The target was a bacterial DUF4389 domain-containing protein.

Target sequence: MDGPDNTRDGFKASRSQIGIRLLYTLFYLLVFELLKTTVQLCTLFQYGHLLIVRGANDPVRNFSNRVIAYAYQVMRFITLNGNERPFPFTDLPPELEPPAARVHFD

Starting minibinder sequence: SAFAKAVAKHFTTQILDIAKFGIGQDKIELEFLQENIDALEASGEDPEYLEENKKLKERVKKVKAFLEEVEKHAKEILAILN

Predicted complex (target, then binder):
């Protein structure tokens, strides 16, 4: 699925191939900063919601669960543990796990 | 509120920076891909690799167009927030 000039582990990583992978890594580092901000805002919203309504907001739980899956894929790419370029070069990934059925406060 | 506006500006600026960087990066990659395609067509070597380069070129062009739309909308949002 990767293109001919995508970075691959192995025998023939040229400086040009490494440079191209570096450019994508810099791009995804910027995306990761956005994902961090998104998670922070979701977290602040949820704890505000919990304190006022005494219940979690399920749409935000579902959204943040998908953000987690995309962030995981991005982190794997930028750390050289995944080779497939995440969104927008591929489709957004499926959730890693379903949201917990309910939230516990023991 | 002033706080909500500041958060929105920060979030939108992050998006704009991503779009601008990605557009520039895509321009660079498209130049490399065209050089590869031209060389492969001239040599006649490896038609599968040539086809892979052409497919990647088209995908990068689509991503660049997407990021150009993102840039446009981010700029419009920032104009409203200022």
């Amino acid at each position: 699925m990767d293109g001919p000039d995508n970075t691959r582990d192995g025998f023939k990583a040229s400086r040009s191939q490494i440079g191209i992978r570096l450019l994508y890594t810099l791009f995804y580092l910027l995306v990761f900063e956005l994902l961090k901000t998104t998670v922070q805002l979701c977290t602040l919203f949820q704890y505000g919601h919990l304190l006022i309504v005494r219940g979690a907001n399920d749409p935000v739980r579902n959204f943040s669960n998908r953000v987690i899956a995309y962030a995981y894929q991005v982190m794997r790419f930028i750390t050289l543990n995944g080779n497939e370029r995440p969104f927008p070069f591929t489709d957004l990934p499926p959730e890693l796990e379903p949201p917990a059925a309910r939230v516990h406060f023991d | 509120s002033a706080f909500a506006k500041a958060v929105a500006k920060h979030f939108t600026t992050q998006i704009l920076d991503i779009a601008k960087f990605g557009i520039g990066q895509d321009k660079i990659e498209l130049e490399f891909l065209q050089e590869n395609i031209d060389a492969l067509e001239a040599s006649g070597e490896d038609p599968e690799y040539l086809e892979e380069n052409k497919k990647l070129k088209e995908r990068v062009k689509k991503v660049k167009a997407f990021l150009e739309e993102v840039e446009k909308h981010a700029k419009e949002i920032l104009a409203i927030l200022n």

All structures and binding effects described here were predicted by computation, and none was measured.

Trial 1 made the substitution R59->K, and predicted affinity improved over the starting design. In the binder's second helix, R59 had only grazed F89, a loop residue of the target. Lysine kept the positive charge and formed a hydrogen bond to the backbone of F89, perhaps because its compact amino group reached the site more easily. This variant became the reference, the design that further substitutions were made on and compared with.

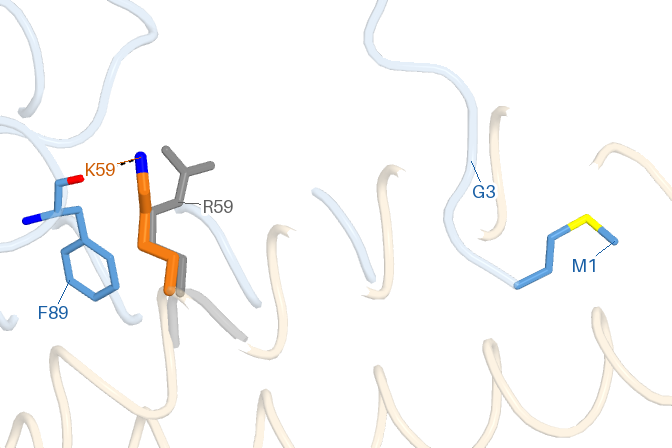
R59->K near target M1, G3 and F89, with the old side chain in gray, the new one in orange and target residues in blue. Only one of the repeated predictions is pictured each time, with dashes for its possible hydrogen bonds; only those that persist from model to model count as bonds in the text.

In trial 2, F21->Y was predicted to be highly detrimental to binding. F21, in the binder's first helix, had nestled against target L23, L26, F27 and L30, and the tyrosine variant could not be placed on the target with confidence. Tyrosine adds only a hydroxyl, but such an oily patch probably offered it no partner to replace the water it would shed. F21 stayed.

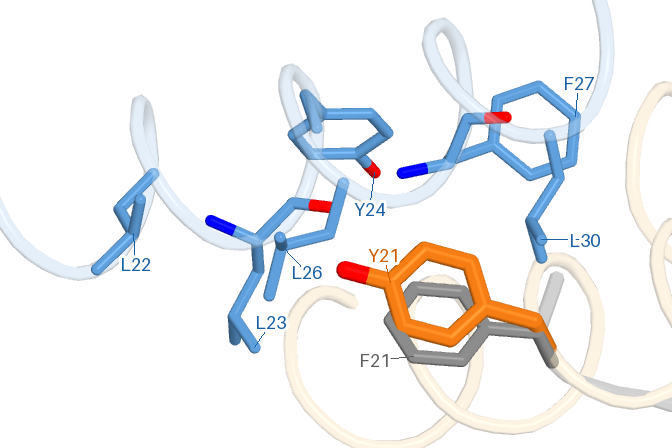
F21->Y beside target L23, L26, F27 and L30, with the variant laid onto the earlier design's pose.

When trial 3 introduced D26->N, the computed verdict was an improvement. Both side chains at this first-helix position formed a hydrogen bond to target Y24, so that bond alone did not explain the gain. A neutral amide may have been less costly to tuck into the interface than a charged carboxylate. Elsewhere, binder F32 gained contact with target S16, and binder K59 settled against target F89. N26 joined K59 in the reference.

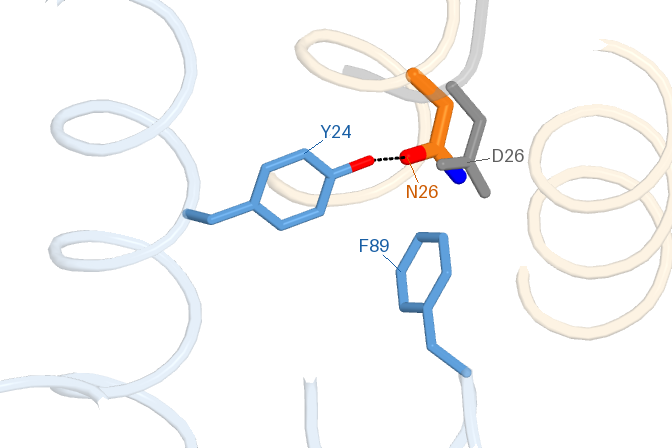
D26->N with target Y24 and F89.

Trial 4 evaluated D46->E, and this binder was expected to bind about as strongly as the reference. D46, in the loop between the binder's helices, had formed a salt bridge with target R8, while the longer glutamate made no lasting contact. The bridge apparently contributed little, as is common for charge pairs exposed to water. The substitution was not kept.

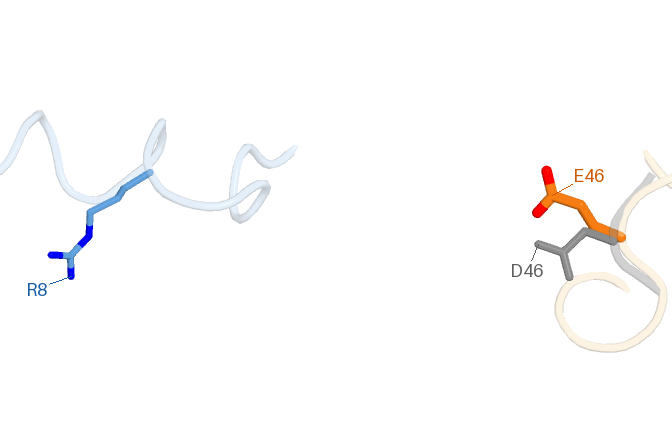
D46->E with target R8.

Trial 5 brought in V63->W, and predicted affinity fell sharply. From the second helix, V63 had rested on target P88 and F89. Tryptophan kept those contacts and also reached target F27, but binder N26 lost its hydrogen bond to target Y24, and binder K59 lost its bond to the F89 backbone. The large ring probably wedged the surfaces out of alignment, so valine remained.

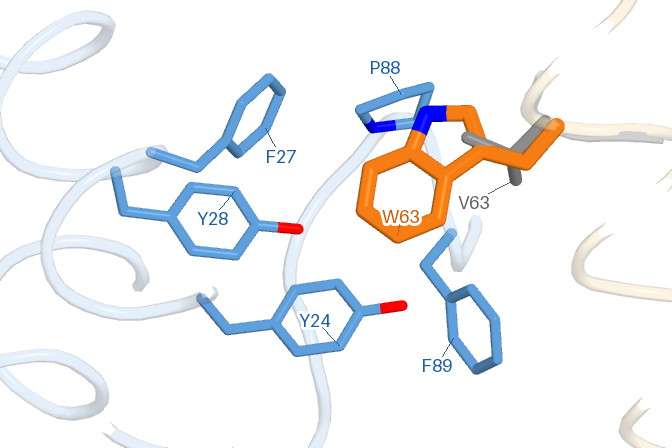
V63->W among target Y24, F27, Y28, P88 and F89.

In trial 6, F32->E looked very harmful to modelled binding. F32 had lain against target S16 from the binder's first helix, and with glutamate there no reliable binding arrangement emerged. Trading a nonpolar ring for a water-seeking charge may have removed useful cover from this part of the interface. The reference kept F32.

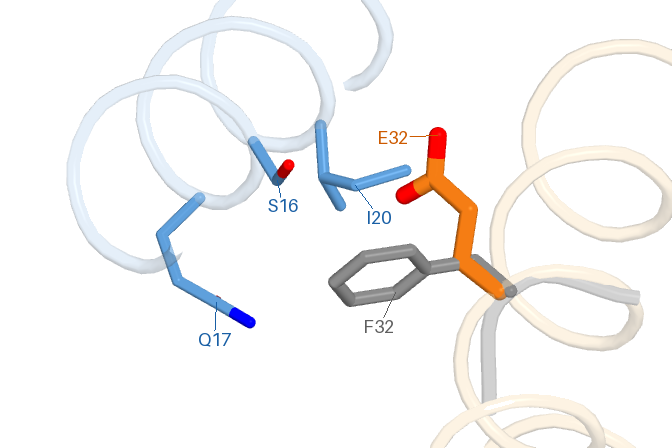
F32->E near target S16, Q17 and I20, with the variant laid onto the earlier design's pose.

With G22->W in trial 7, the prediction was a severe impairment. G22, in the first helix, had just brushed target F27, and the model found no convincing placement for the tryptophan variant. Glycine often lets two helices approach closely because it has no side chain, and there was probably no room here for the largest one. Glycine was retained.

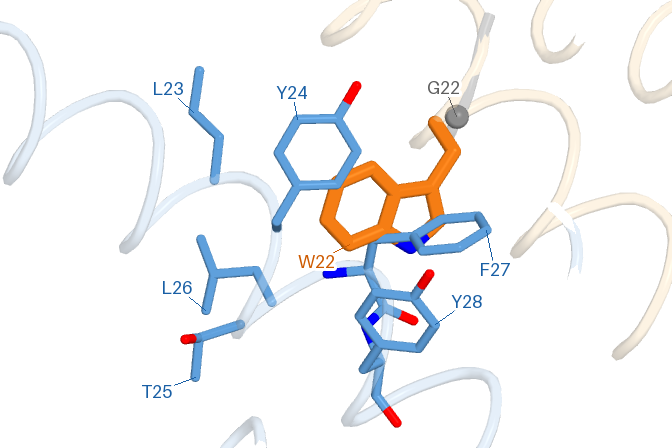
G22->W against target L23, Y24, F27 and their neighbours, with the variant laid onto the earlier design's pose.

Trial 8 tested V60->K, giving a binder predicted to bind far more weakly than the reference. V60, in the second helix, had only skimmed target Y24, R85 and F89, yet lysine left the whole complex uncertain. The longer side chain may not have fitted the space, and a positive charge near R85 could have added to the problem. It was discarded.

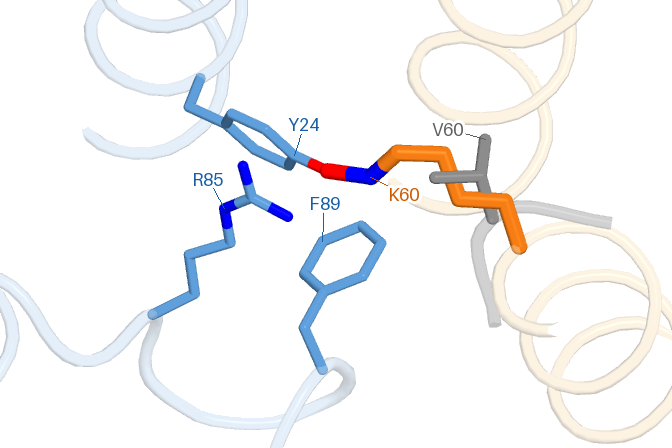
V60->K with target Y24, R85 and F89.

Trial 9 made the substitution L56->W, and computed affinity worsened. L56, also in the second helix, had made only glancing contact with target R85. Tryptophan pressed against R85 and F89, along with D2, G3 and P4 at the target's N-terminus. Binder L33 and Y49 also met target P4, and binder E52 formed a hydrogen bond to the backbone of target D5.

These added contacts did not explain the decline. One possibility is that the target's N-terminus is flexible, and holding it still cost more than the contacts returned. L56 stayed.

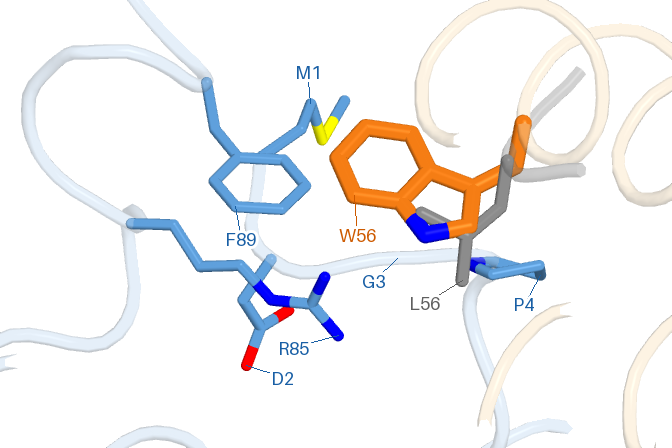
L56->W with target M1, D2, G3, P4, R85 and F89.

In trial 10, F32->L was predicted to be roughly neutral for binding. Where the binder's phenylalanine had touched target S16, leucine leaned on target I20. Taken with the glutamate result, this suggested that position 32 needed nonpolar bulk but not necessarily an aromatic ring. With nothing gained, the reference was unchanged.

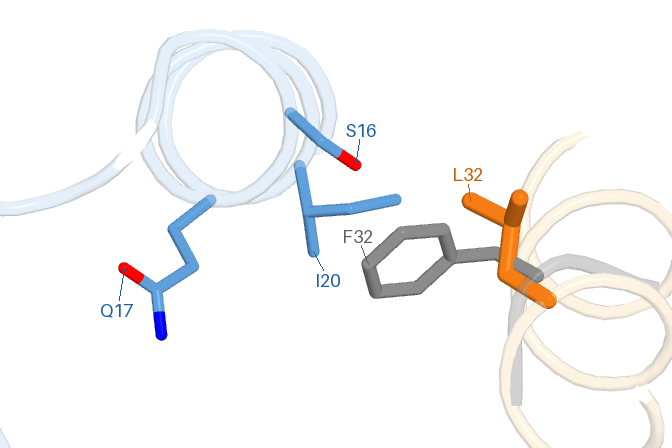
F32->L with target S16, Q17 and I20.

When trial 11 introduced E29->W, the modelled result was a large loss in binding. From the first helix, E29 had lain against target I20 and Y24, hydrogen-bonded to Y24 and formed a salt bridge with target R85. Tryptophan gave no trustworthy pose. It could not supply the negative charge, and its bulk probably suited the site poorly, so glutamate remained.

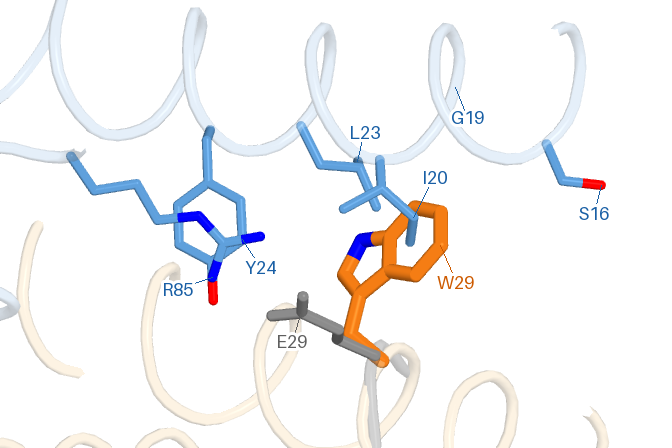
E29->W near target I20, Y24 and R85, with the variant laid onto the earlier design's pose.

Trial 12 evaluated V60->M, and this binder was expected to bind much less strongly than the reference. Methionine turned valine's light touch on target F89 into close contact. However, binder Q25 and N26 both lost their hydrogen bonds to target Y24, and binder F32 came away from target S16. Since methionine is uncharged, length seemed a likelier common cause than charge for this result and that of lysine. It was not carried forward.

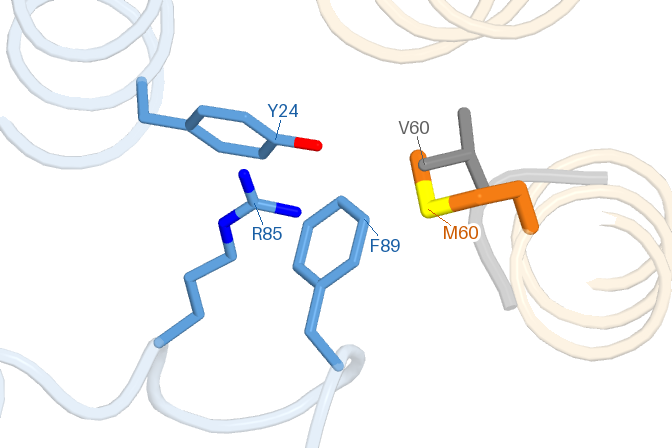
V60->M with target Y24, R85 and F89.

Trial 13 brought in I18->F, and predicted affinity dropped steeply. I18, in the first helix, had fitted among target F27, L30, V31 and L34, whereas the phenylalanine variant could not be docked with confidence. Both residues are hydrophobic, which pointed to shape: a broad, flat ring probably could not sit where the branched side chain had. I18 was kept.

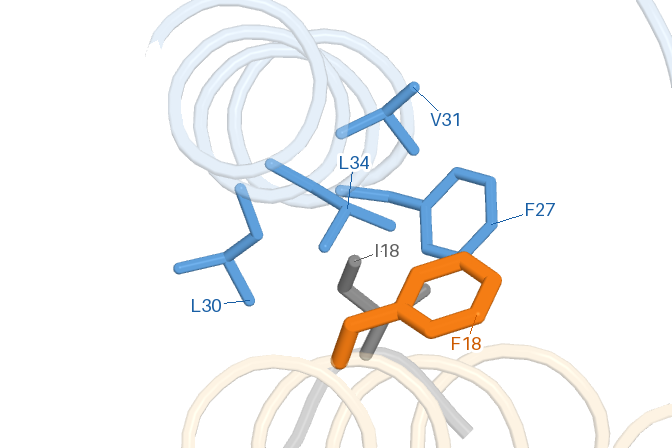
I18->F with target F27, L30, V31 and L34.

In trial 14, E29->D was predicted to be strongly detrimental. Aspartate kept the charge but was one carbon shorter, and no dependable pose was found. It probably could not reproduce glutamate's reach to target Y24 and R85 while also lying against I20. Together with the tryptophan result, this suggested that both the length and the charge of binder E29 mattered, and it stayed in place.

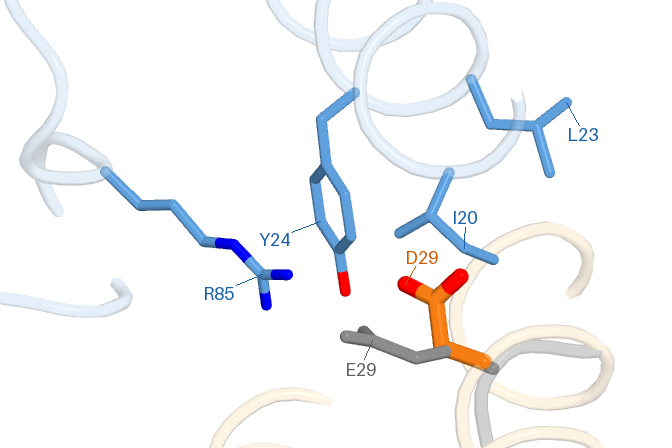
E29->D near target I20, L23, Y24 and R85, with the variant laid onto the earlier design's pose.

With I15->T in trial 15, the computed verdict was a major impairment. I15, in the first helix, had rested on target L34, while threonine held no consistent contact with the target. The smaller, more polar side chain likely weakened the hydrophobic stripe that binder F11, I15 and I18 formed along that face. The substitution was dropped.

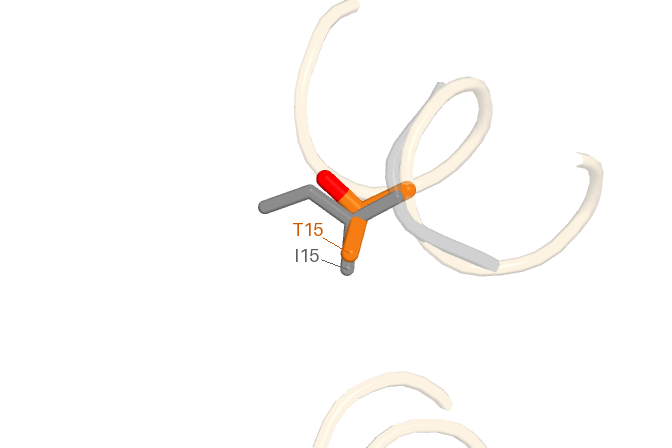
I15->T with the old binder laid onto the new pose, where no target residue is close enough to be drawn.

Trial 16 tested V60->Y, and the resulting binder was predicted to bind far more weakly. Unlike the lightly touching valine, tyrosine sat firmly on target F89 and hydrogen-bonded to target R85. Meanwhile, binder N26 lost its bond to target Y24, and binder E29 and F32 lost contact with target I20 and S16, respectively. Lysine, methionine and tyrosine differ in chemistry but are all longer than valine, so crowding was the simplest reading. V60 remained.

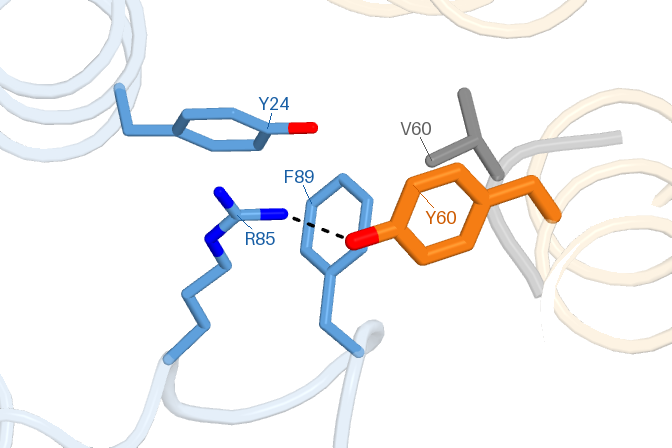
V60->Y with target Y24, R85 and F89.

Trial 17 made the substitution Q25->V, and predicted affinity improved. Q25, in the first helix, had lain against target L23 and Y24 and hydrogen-bonded to the Y24 backbone. Valine gave up that bond but kept the packing, and binder V60 gained firmer contact with target F89. A compact nonpolar side chain probably suited these hydrophobic neighbours better and let the surfaces close up. V25 joined N26 and K59 in the reference.

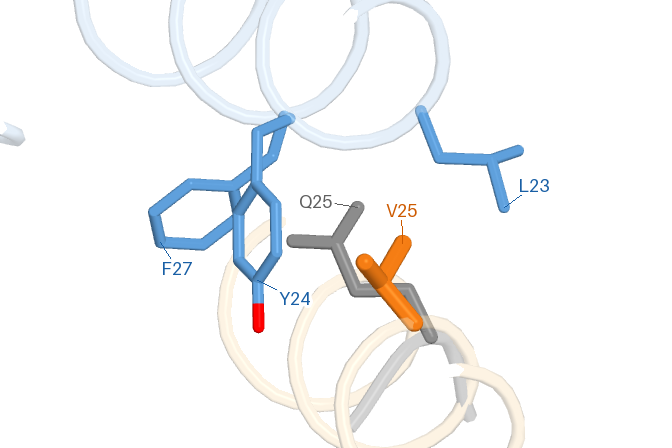
Q25->V with target L23, Y24 and F27.

In trial 18, binder F11->Y appeared neutral for predicted binding. The phenylalanine, early in the first helix, had touched target L34. Tyrosine also reached target T37, T38 and L41, and formed a hydrogen bond to T38. Unlike at binder position 21, the hydroxyl found a partner, though that may only have repaid the cost of taking it out of water. The substitution was not adopted.

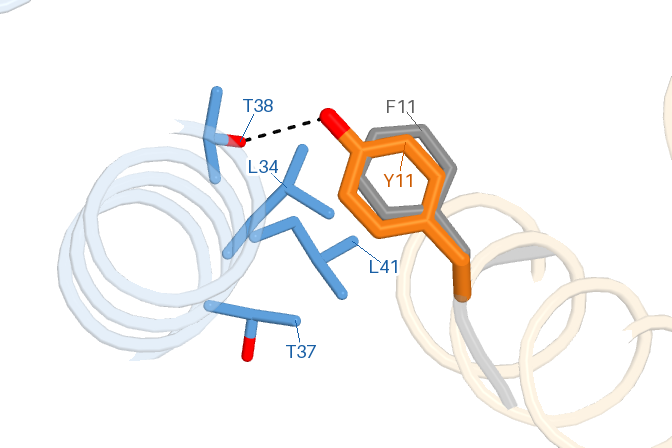
Binder F11->Y with target L34, T37, T38 and L41.

When trial 19 introduced E52->R, the prediction was essentially no change. Neither side chain at this second-helix position made a persistent contact with the target, which probably explained why reversing the charge mattered so little. E52 was kept.

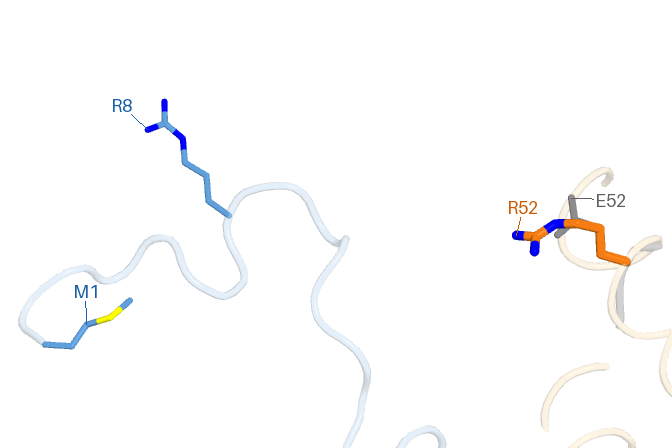
E52->R with target M1 and R8.

The best design overall was the one from trial 17, carrying Q25->V, D26->N and R59->K. It was predicted to bind far better than the starting design, with a confidently modelled interface.

Final sequence: SAFAKAVAKHFTTQILDIAKFGIGVNKIELEFLQENIDALEASGEDPEYLEENKKLKEKVKKVKAFLEEVEKHAKEILAILN

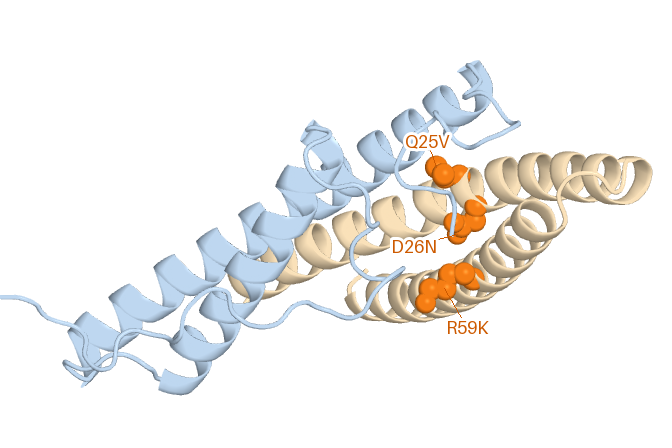
The whole final complex, with the target in pale blue, the binder in pale orange and the side chains that differ from the start as orange spheres.

Against this target, the predictions favored a closely fitted hydrophobic face on the binder's first helix, laid along the target's helical surface from L23 to L41. Binder I15, I18 and F21 appeared central, with branched nonpolar side chains preferred at 15 and 18 and a ring without a hydroxyl at 21. Glycine at 22 and valine at 25 suited the close approach. Binder position 32 accepted phenylalanine or leucine, and position 11 accepted phenylalanine or tyrosine.

The favored polar contacts were specific: a neutral asparagine at binder 26 for target Y24, a full-length glutamate at 29 for target Y24 and R85, and a lysine at 59 for the backbone of target F89. Beside the target loop holding P88 and F89, small valines were preferred at binder 60 and 63, while the untested F66 covered target F87 and P88. Binder positions 46 and 52 were indifferent to the changes tried.

The predictions argued against extra bulk at binder 18, 22, 56, 60 and 63, and against more polar side chains at 15, 21 and 32. Larger side chains often made new contacts without improving modelled binding, and each substitution that did improve it was no larger than the residue it replaced.